# Nanobody substitutions against a transglycosylase SLT domain protein

The target was a transglycosylase SLT domain-containing protein from Neisseriales.

Target sequence: MLKKLLQLLFIINISNSLAISVTNYSDEKPKSANYYTTSHSAPQKLKPGSACWSRAESRYGVPASLLVAIAKVESRFNPRALGKNDNGSYDIGLMQINSGWLKKLQQYNISENDLYDPCTNIMVGAWILSDNINRLGYNWNAVGAYNAKTISKREKYAKKVHKAIIELGYNN

Starting nanobody, numbered sequentially: QVQLQESGGGLVQPGGSLRLSCAASGTIYPINVMGWYRQAPGKERELVASILTSGSAKYAESVEGRFTISRDNVKNTLYLQMNSLKPEDTAMYYCRDVLRGSWGQGTQVTVSS

Predicted complex (target, then binder):
């Protein structure tokens, strides 16, 4: 399976972890779910094990279970969520994609309306997380940077994600 | 794949202490969540404590103040220091890589007079 093969290659090349991080996490551009499939004609709440989470992991090299935990923290799995920020920007959908990304996303044919599609939103969120990992290292500071800029706020965010991971993974 | 091996369980008197260890080998991701779970006979498995690679930890209410989770990221070893042990702490204790869903085989802790 492609996912297992990518994980195995990732595993075998531990000594080249920097090269793997650079090539696997930030090189791929996000794409709309409509570009890949029409199977998402009706909105559904996505859960661990969904093809969209696994597809994002395969494409951007970030764990699907981590992405699911972030979505729980950001929107409680509400693909219609809209958050307002003090600076006039807003956060859109399942992974709470900031409106500041919209100009760049348009270059990839992803509109604001597309971000209400759960699969599109997941792919964009994974791309943002992979970019954080590339810039900040493969660590919990990069996870914290998904939501916050200061170290103390990043640590607080990481604790929220930690709690979500435990809650979601408890029944394995 | 990651392989997890627990050790340090045993028989101890109420009020005593034990230290559990979990050696992780194979592929270790720098972003991970490790945890100790326990299962008493006839009960569901429950989280005892969990810890991020950063050292940030969380505890079940029943063990907070008595148990301490820690990790050595160089040796890839997870620890659980268990103090002030009570009969209700009797269980099989499991090490887990929570993000990957991997389990160790478990180590028995028995607290009895």
């Amino acid at each position: 399976m492609l996912k297992k093969l990518l994980q195995l290659l990732f595993i075998i090349n531990i000594s080249n972890s920097l090269a793997i991080s650079v090539t696997n996490y930030s090189d791929e551009k996000p794409k709309s779910a409509n570009y890949y499939t029409t199977s998402h004609s009706a909105p559904q709440k996505l859960k661990p094990g969904s093809a969209c989470w696994s597809r994002a992991e395969s494409r951007y090299g970030v764990p699907a279970s981590l992405l699911v935990a972030i979505a729980k923290v950001e929107s409680r799995f509400n693909p219609r969520a809209l958050g307002k920020n003090d600076n006039g920007s807003y956060d859109i959908g399942l992974m709470q994609i900031n409106s500041g990304w919209l100009k760049k996303l348009q270059q990839y044919n992803i509109s604001e309306n597309d971000l209400y599609d759960p699969c599109t939103n997941i792919m964009v969120g994974a791309w943002i997380l992979s970019d954080n990992i590339n810039r900040l290292g493969y660590n919990w500071n990069a996870v914290g940077a998904y939501n916050a800029k200061t170290i103390s706020k990043r640590e607080k965010y990481a604790k929220k994600v930690h709690k979500a991971i435990i809650e979601l993974g408890y029944n394995n | 794949q990651v392989q997890l091996q627990e050790s340090g369980g045993g028989l101890v008197q109420p009020g005593g202490s034990l230290r559990l260890s979990c050696a992780a080998s194979g592929t270790i991701y720098p972003i991970n969540v490790m945890g100790w779970y326990r299962q008493a006979p006839g009960k569901e498995r429950e989280l005892v404590a969990s810890i991020l690679t950063s050292g940030s930890a969380k505890y079940a209410e029943s063990v907070e103040g008595r148990f301490t989770i820690s990790r050595d990221n160089v040796k890839n070893t997870l620890y659980l220091q268990m103090n002030s042990l009570k009969p209700e702490d009797t269980a099989m204790y499991y090490c887990r890589d929570v993000l990957r869903g991997s389990w160790g085989q478990g180590t028995q802790v028995t607290v009895s007079s």

All structures and effects described here were computed predictions about the binding interface, not measurements.

## CDR1 and CDR2

The first step combined P30V in CDR1 with A57L in CDR2. Binder P30 rested against target Y138, while A57 had no consistent contact. The pair was predicted to make a far looser partner for the target. No reliable binding arrangement emerged, and neither substitution could be blamed individually.

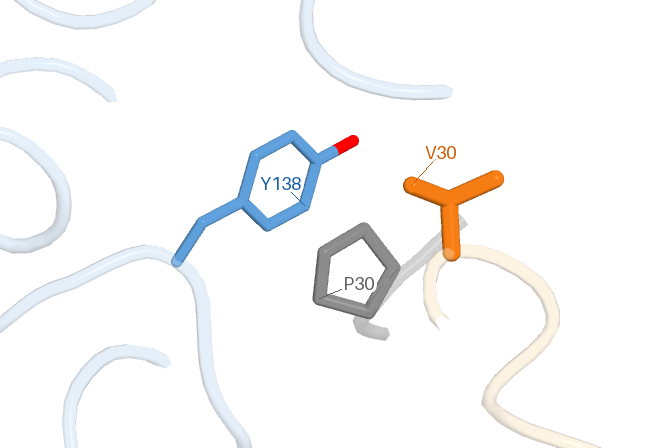
P30V overlaid on the parent pose near target Y138, with the old side chain gray, the new one orange and target residues blue. The close-ups each come from a single predicted structure, whose polar contacts are dashed; only those that persist from model to model count as bonds in the text.

S50N changed a CDR2 serine that hydrogen-bonded to target H162 and lay against I166. Predicted binding trailed far behind that of the parent sequence. The variant could not be placed with confidence, perhaps because asparagine fitted poorly where a small hydroxyl had served.

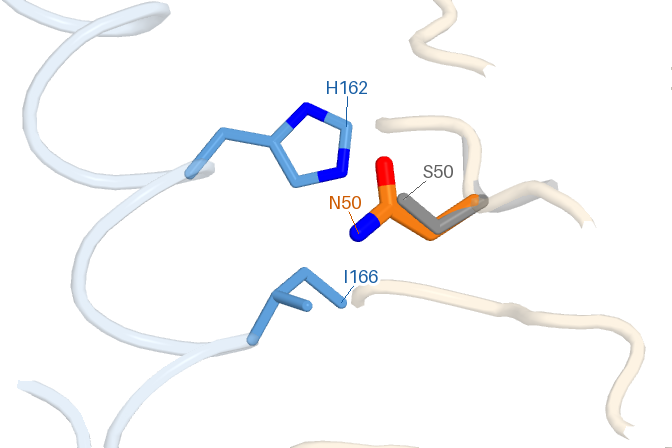
S50N overlaid on the parent pose beside target H162 and I166.

N32E altered a CDR1 residue with a backbone hydrogen bond to target W140. It was expected to leave the nanobody much less able to bind. No dependable pose resulted. Even a backbone contact can depend on the side chain, which may have helped shape this loop.

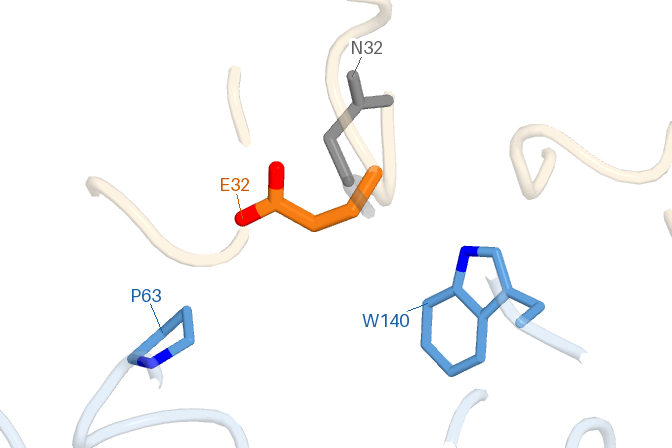
N32E overlaid on the parent pose near target P63 and W140.

I51N replaced a CDR2 isoleucine that only grazed target H162. This made for a worse predicted binder. Asparagine grazed H162 too, but the pose shifted: binder I31 gained target I133, while binder S50 lost target I166. The isoleucine probably supported the loop from within.

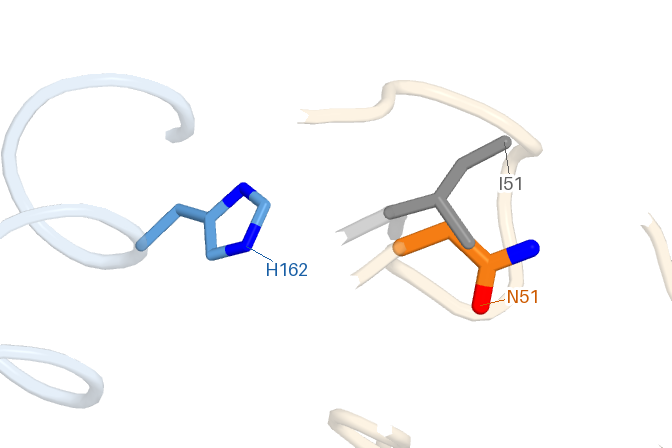
I51N with target H162.

S54E lengthened a CDR2 residue that scarcely reached target W140. Predicted engagement improved over the parent sequence. Glutamate lay against target N139 and W140 and hydrogen-bonded to the W140 backbone, so its extra reach probably helped. Elsewhere, binder Y29 gained a hydrogen bond to target E57, and binder L99 met target P63. This variant became the parent sequence.

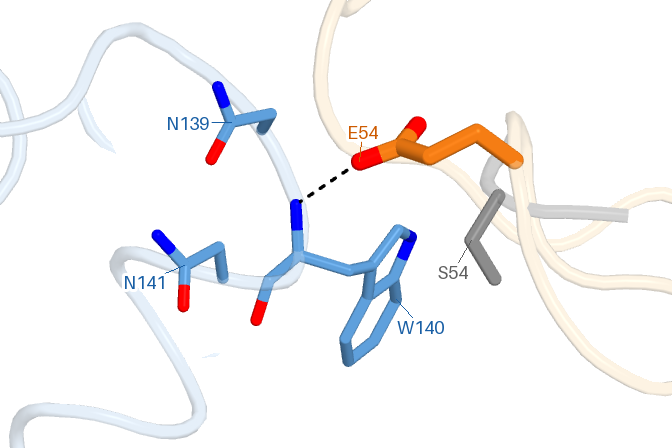
S54E with target N139, W140 and N141, the old binder overlaid on the new pose.

## CDR3 and its neighboring loops

R96L removed a CDR3 arginine that, in this parent, only brushed target G169. The nanobody was modelled as a far looser partner. No trustworthy pose was found, a larger effect than that faint contact explained.

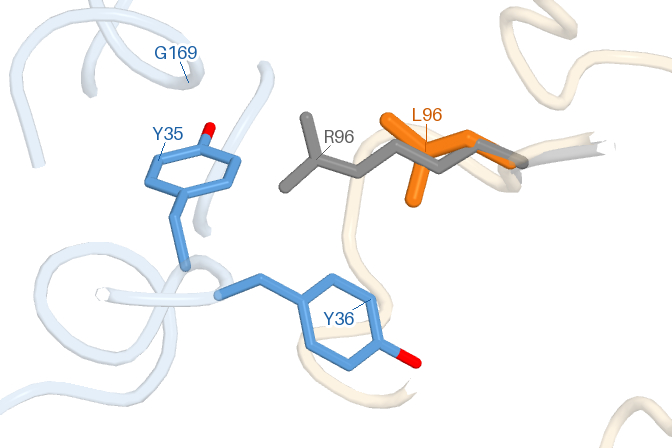
R96L overlaid on the parent pose near target Y35, Y36 and G169.

L99F changed a CDR3 leucine that nestled against target P63, S65 and I165, with a backbone hydrogen bond to S65. Computed binding fell far short of the parent's. The variant found no convincing placement, suggesting that a rigid aromatic ring was too bulky here.

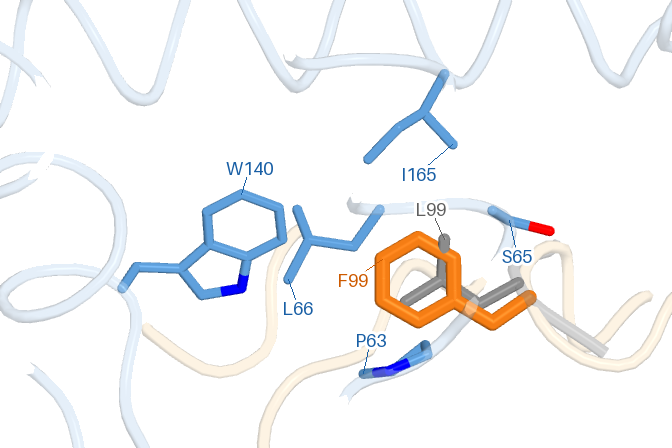
L99F among target P63, S65, L66, W140 and I165.

The next step paired L99I, at that same site, with L52M in CDR2, where leucine touched target W140 and H162. The pair was predicted to leave the nanobody better able to bind. Methionine kept both contacts and added target A158. Isoleucine retained target P63, I165 and the S65 backbone bond, though it no longer pressed against S65, and binder I31 gained target L66. A closer nonpolar fit was plausible, but the credit could not be divided. Both substitutions entered the parent sequence.

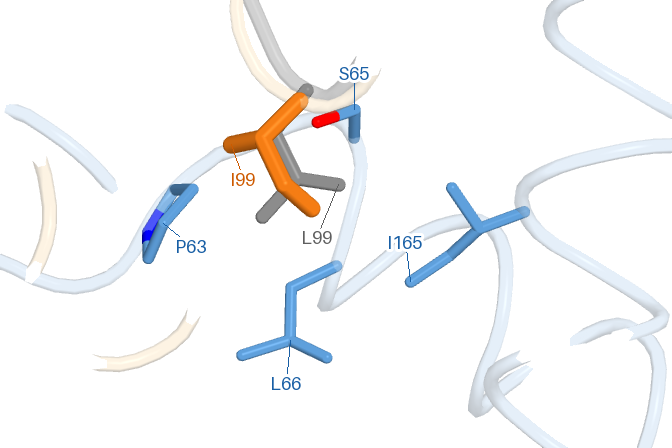
L99I beside target P63, S65, L66 and I165.

N32D and R96T came together, changing the residue bonded to target W140 and the arginine skimming target G169 and Y170. They made for a much worse predicted binder, with no reliable pose. Both positions had already resisted change, so either could have been responsible.

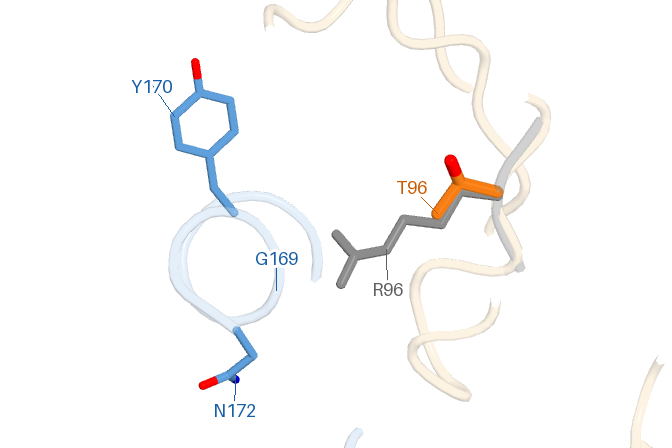
R96T overlaid on the parent pose near target G169, Y170 and N172.

## The CDR2 turn and the nonpolar contacts

G55S added a side chain to a CDR2 position without lasting target contact. Predicted engagement was reduced. Serine just reached target K159, as binder M52 gained K159, I99 gained target W140, and R100 hydrogen-bonded to target Y138. However, binder Y29 lost target E57 and P63, and I31 lost target L66. The turn may have needed glycine's backbone freedom.

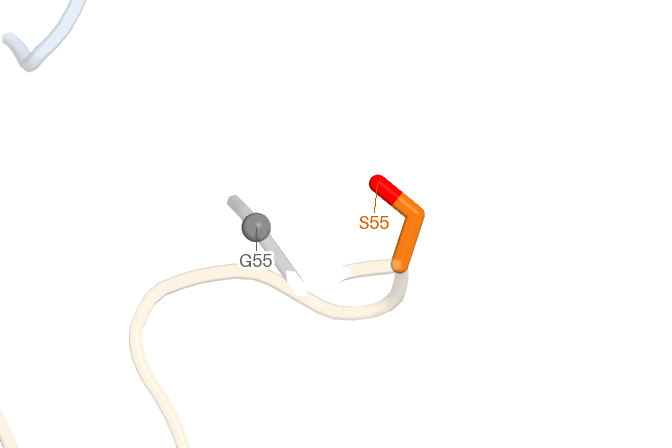
G55S, with the old binder overlaid on the new pose and no target residue close enough to draw.

S56A was combined with I99M. Binder S56 lightly touched target K159 and H162, while I99 contacted target P63 and I165 and bonded to S65 through the backbone. The target was predicted to find this an essentially unchanged partner. Alanine settled against target K159, and methionine kept the isoleucine's contacts while adding target L66. Both seemed tolerated, although opposing effects could have cancelled. The parent sequence was retained.

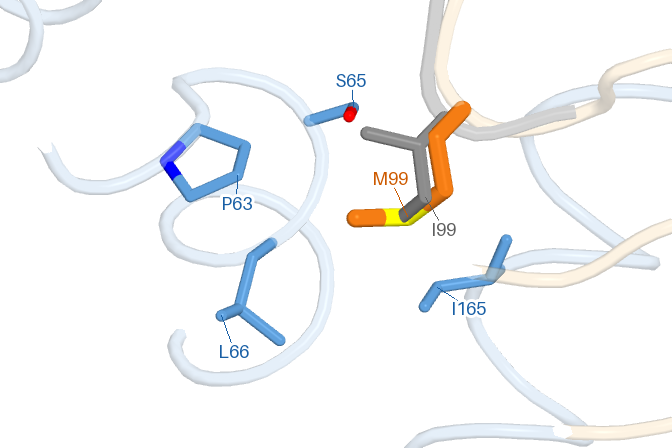
I99M beside target P63, S65, L66 and I165.

T53F enlarged a CDR2 residue in marginal contact with target W140. Modelled binding lagged far behind the parent's. The ring still only grazed W140. Binder Y29 traded target E57 and P63 for Y138, I31 lost target L66, and framework L47 gained target I166. The added bulk apparently disturbed CDR1's seating without forming a useful contact itself.

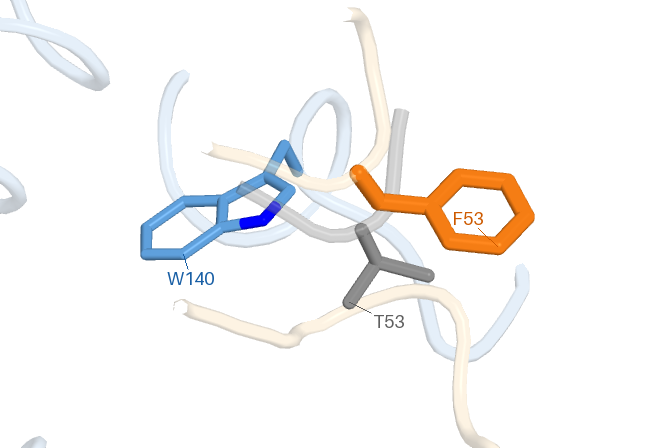
T53F beside target W140.

N32S was paired with V98I in CDR3. Binder N32 made the backbone bond to target W140, and V98 lay against target I165 and I166. The variant was expected to be much less able to bind. The bond survived, but the pose shifted and I98 lost I166. Binder Y29 again lost target E57 and P63, and I31 lost target L66. New contacts from binder L47, I99 and R100 apparently failed to compensate, and either substitution could have caused the shift.

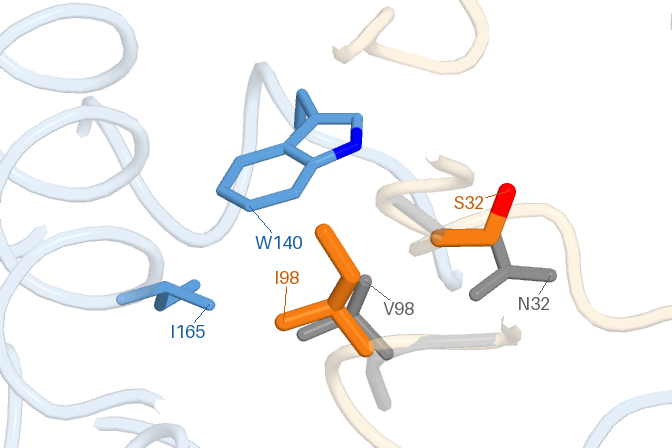
V98I and N32S with target W140 and I165, the old binder overlaid on the new pose.

S56R placed a positive charge where serine skimmed target K159 and H162. It made for a far worse predicted binder. Yet arginine formed a salt bridge with target E155 and leaned on K159, while binder R96 settled against target G169. These gains did not explain the result, though crowding or repulsion from K159 was possible.

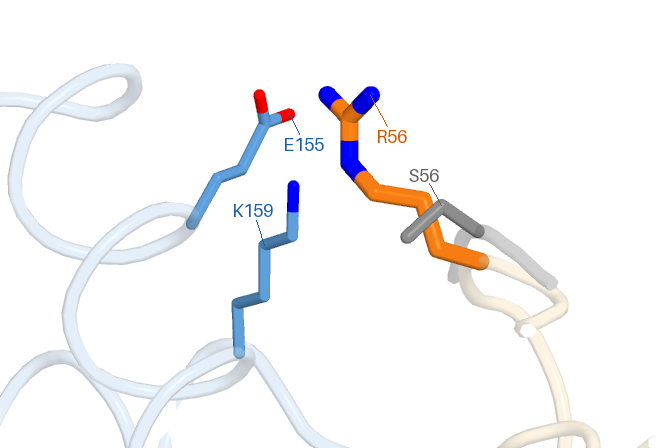
S56R with target E155 and K159.

## Around the helix from H162 to Y170

R96L was tried on the current parent sequence, whose arginine brushed target G169 and Y170. Predicted engagement dropped sharply. Leucine made no sustained contact, although binder W103 gained target Y170. Since every variant replacing R96 had fared badly, its length or polar tip probably mattered more than its light contacts implied.

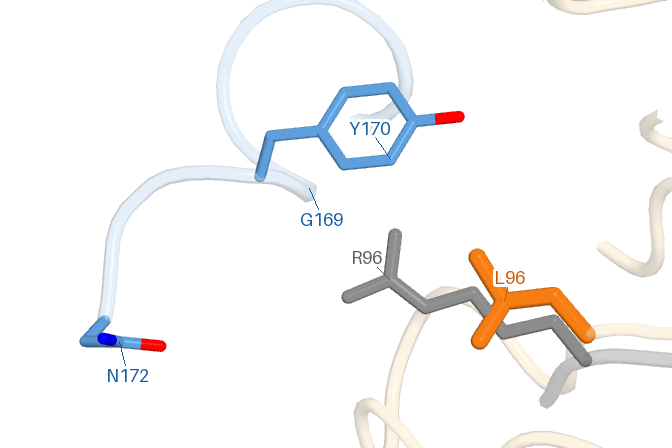
R96L near target G169, Y170 and N172.

N32D was next combined with S50G. Binder N32 bonded to target W140, while S50 hydrogen-bonded to target H162 and touched I166. The result was modelled as a far looser partner, without a credible pose. Glycine removed the hydroxyl that had bonded to H162, but the effect could not be separated from that of N32D.

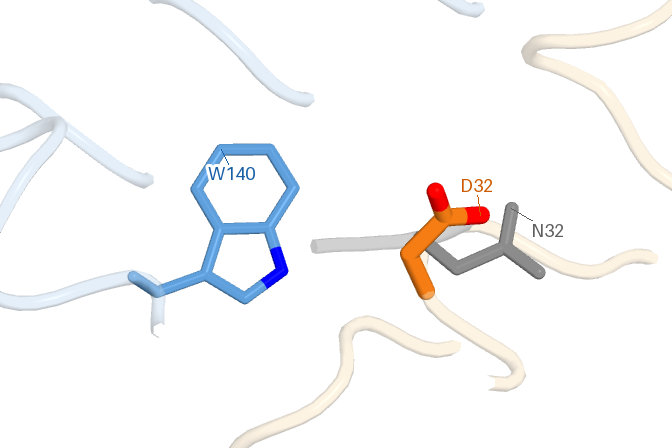
N32D overlaid on the parent pose near target W140.

K58I replaced a CDR2 lysine lying against target H162. Predicted binding surpassed that of the parent sequence. Isoleucine touched both H162 and target K163, and binder L47 gained target I166. It probably helped to keep a hydrocarbon surface while removing a positive charge near the target's lysines. The substitution was kept.

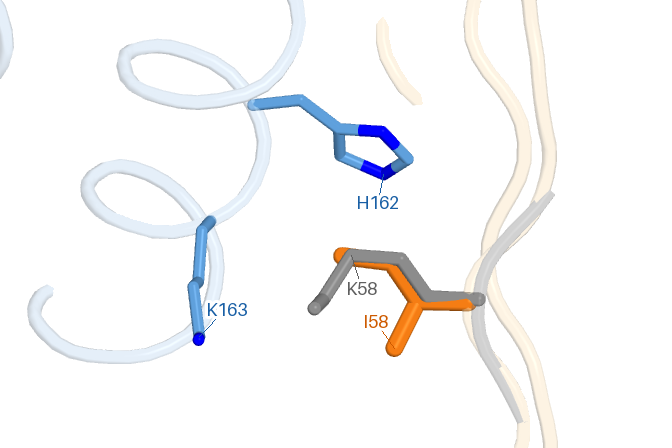
K58I with target H162 and K163, the old binder overlaid on the new pose.

## The whole interface

The best design carried L52M, S54E, K58I and L99I. It was predicted to bind far better than the starting nanobody, with a confidently modelled interface.

Final sequence: QVQLQESGGGLVQPGGSLRLSCAASGTIYPINVMGWYRQAPGKERELVASIMTEGSAIYAESVEGRFTISRDNVKNTLYLQMNSLKPEDTAMYYCRDVIRGSWGQGTQVTVSS

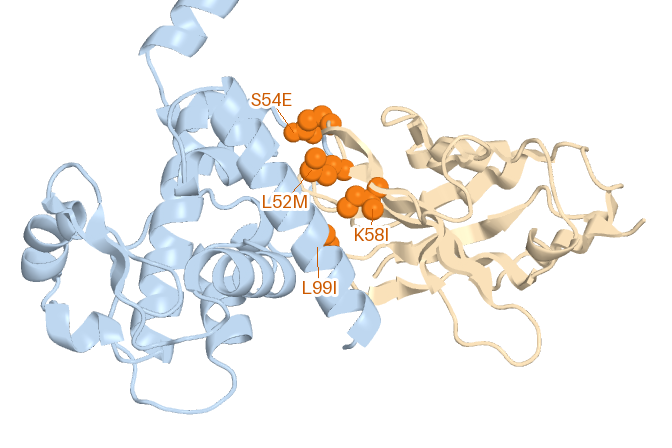
The final complex, with the target pale blue, the binder pale orange and side chains differing from the start as orange spheres.

The predictions favored a largely nonpolar interface around target W140 and the helix bearing H162, I165 and I166. Binder I31, V33, L47, M52 and V98 supplied much of that surface, with P30 against target Y138. Binder position 58 preferred isoleucine to lysine, and position 99 accepted leucine, isoleucine or methionine but not phenylalanine.

The favored polar contacts joined binder E54 and N32 to target W140, S50 to H162, Y29 to E57, and R96 to G169, alongside the backbone bond from I99 to target S65. Every variant replacing N32, S50 or R96 was predicted to bind far worse, though some carried a second substitution.

Within CDR2, the predictions favored keeping I51 and G55 and avoiding a large ring at position 53 or arginine at 56. They also tended to disfavor changes that pulled binder Y29 and I31 away from target E57, P63 and L66, even when new contacts appeared elsewhere.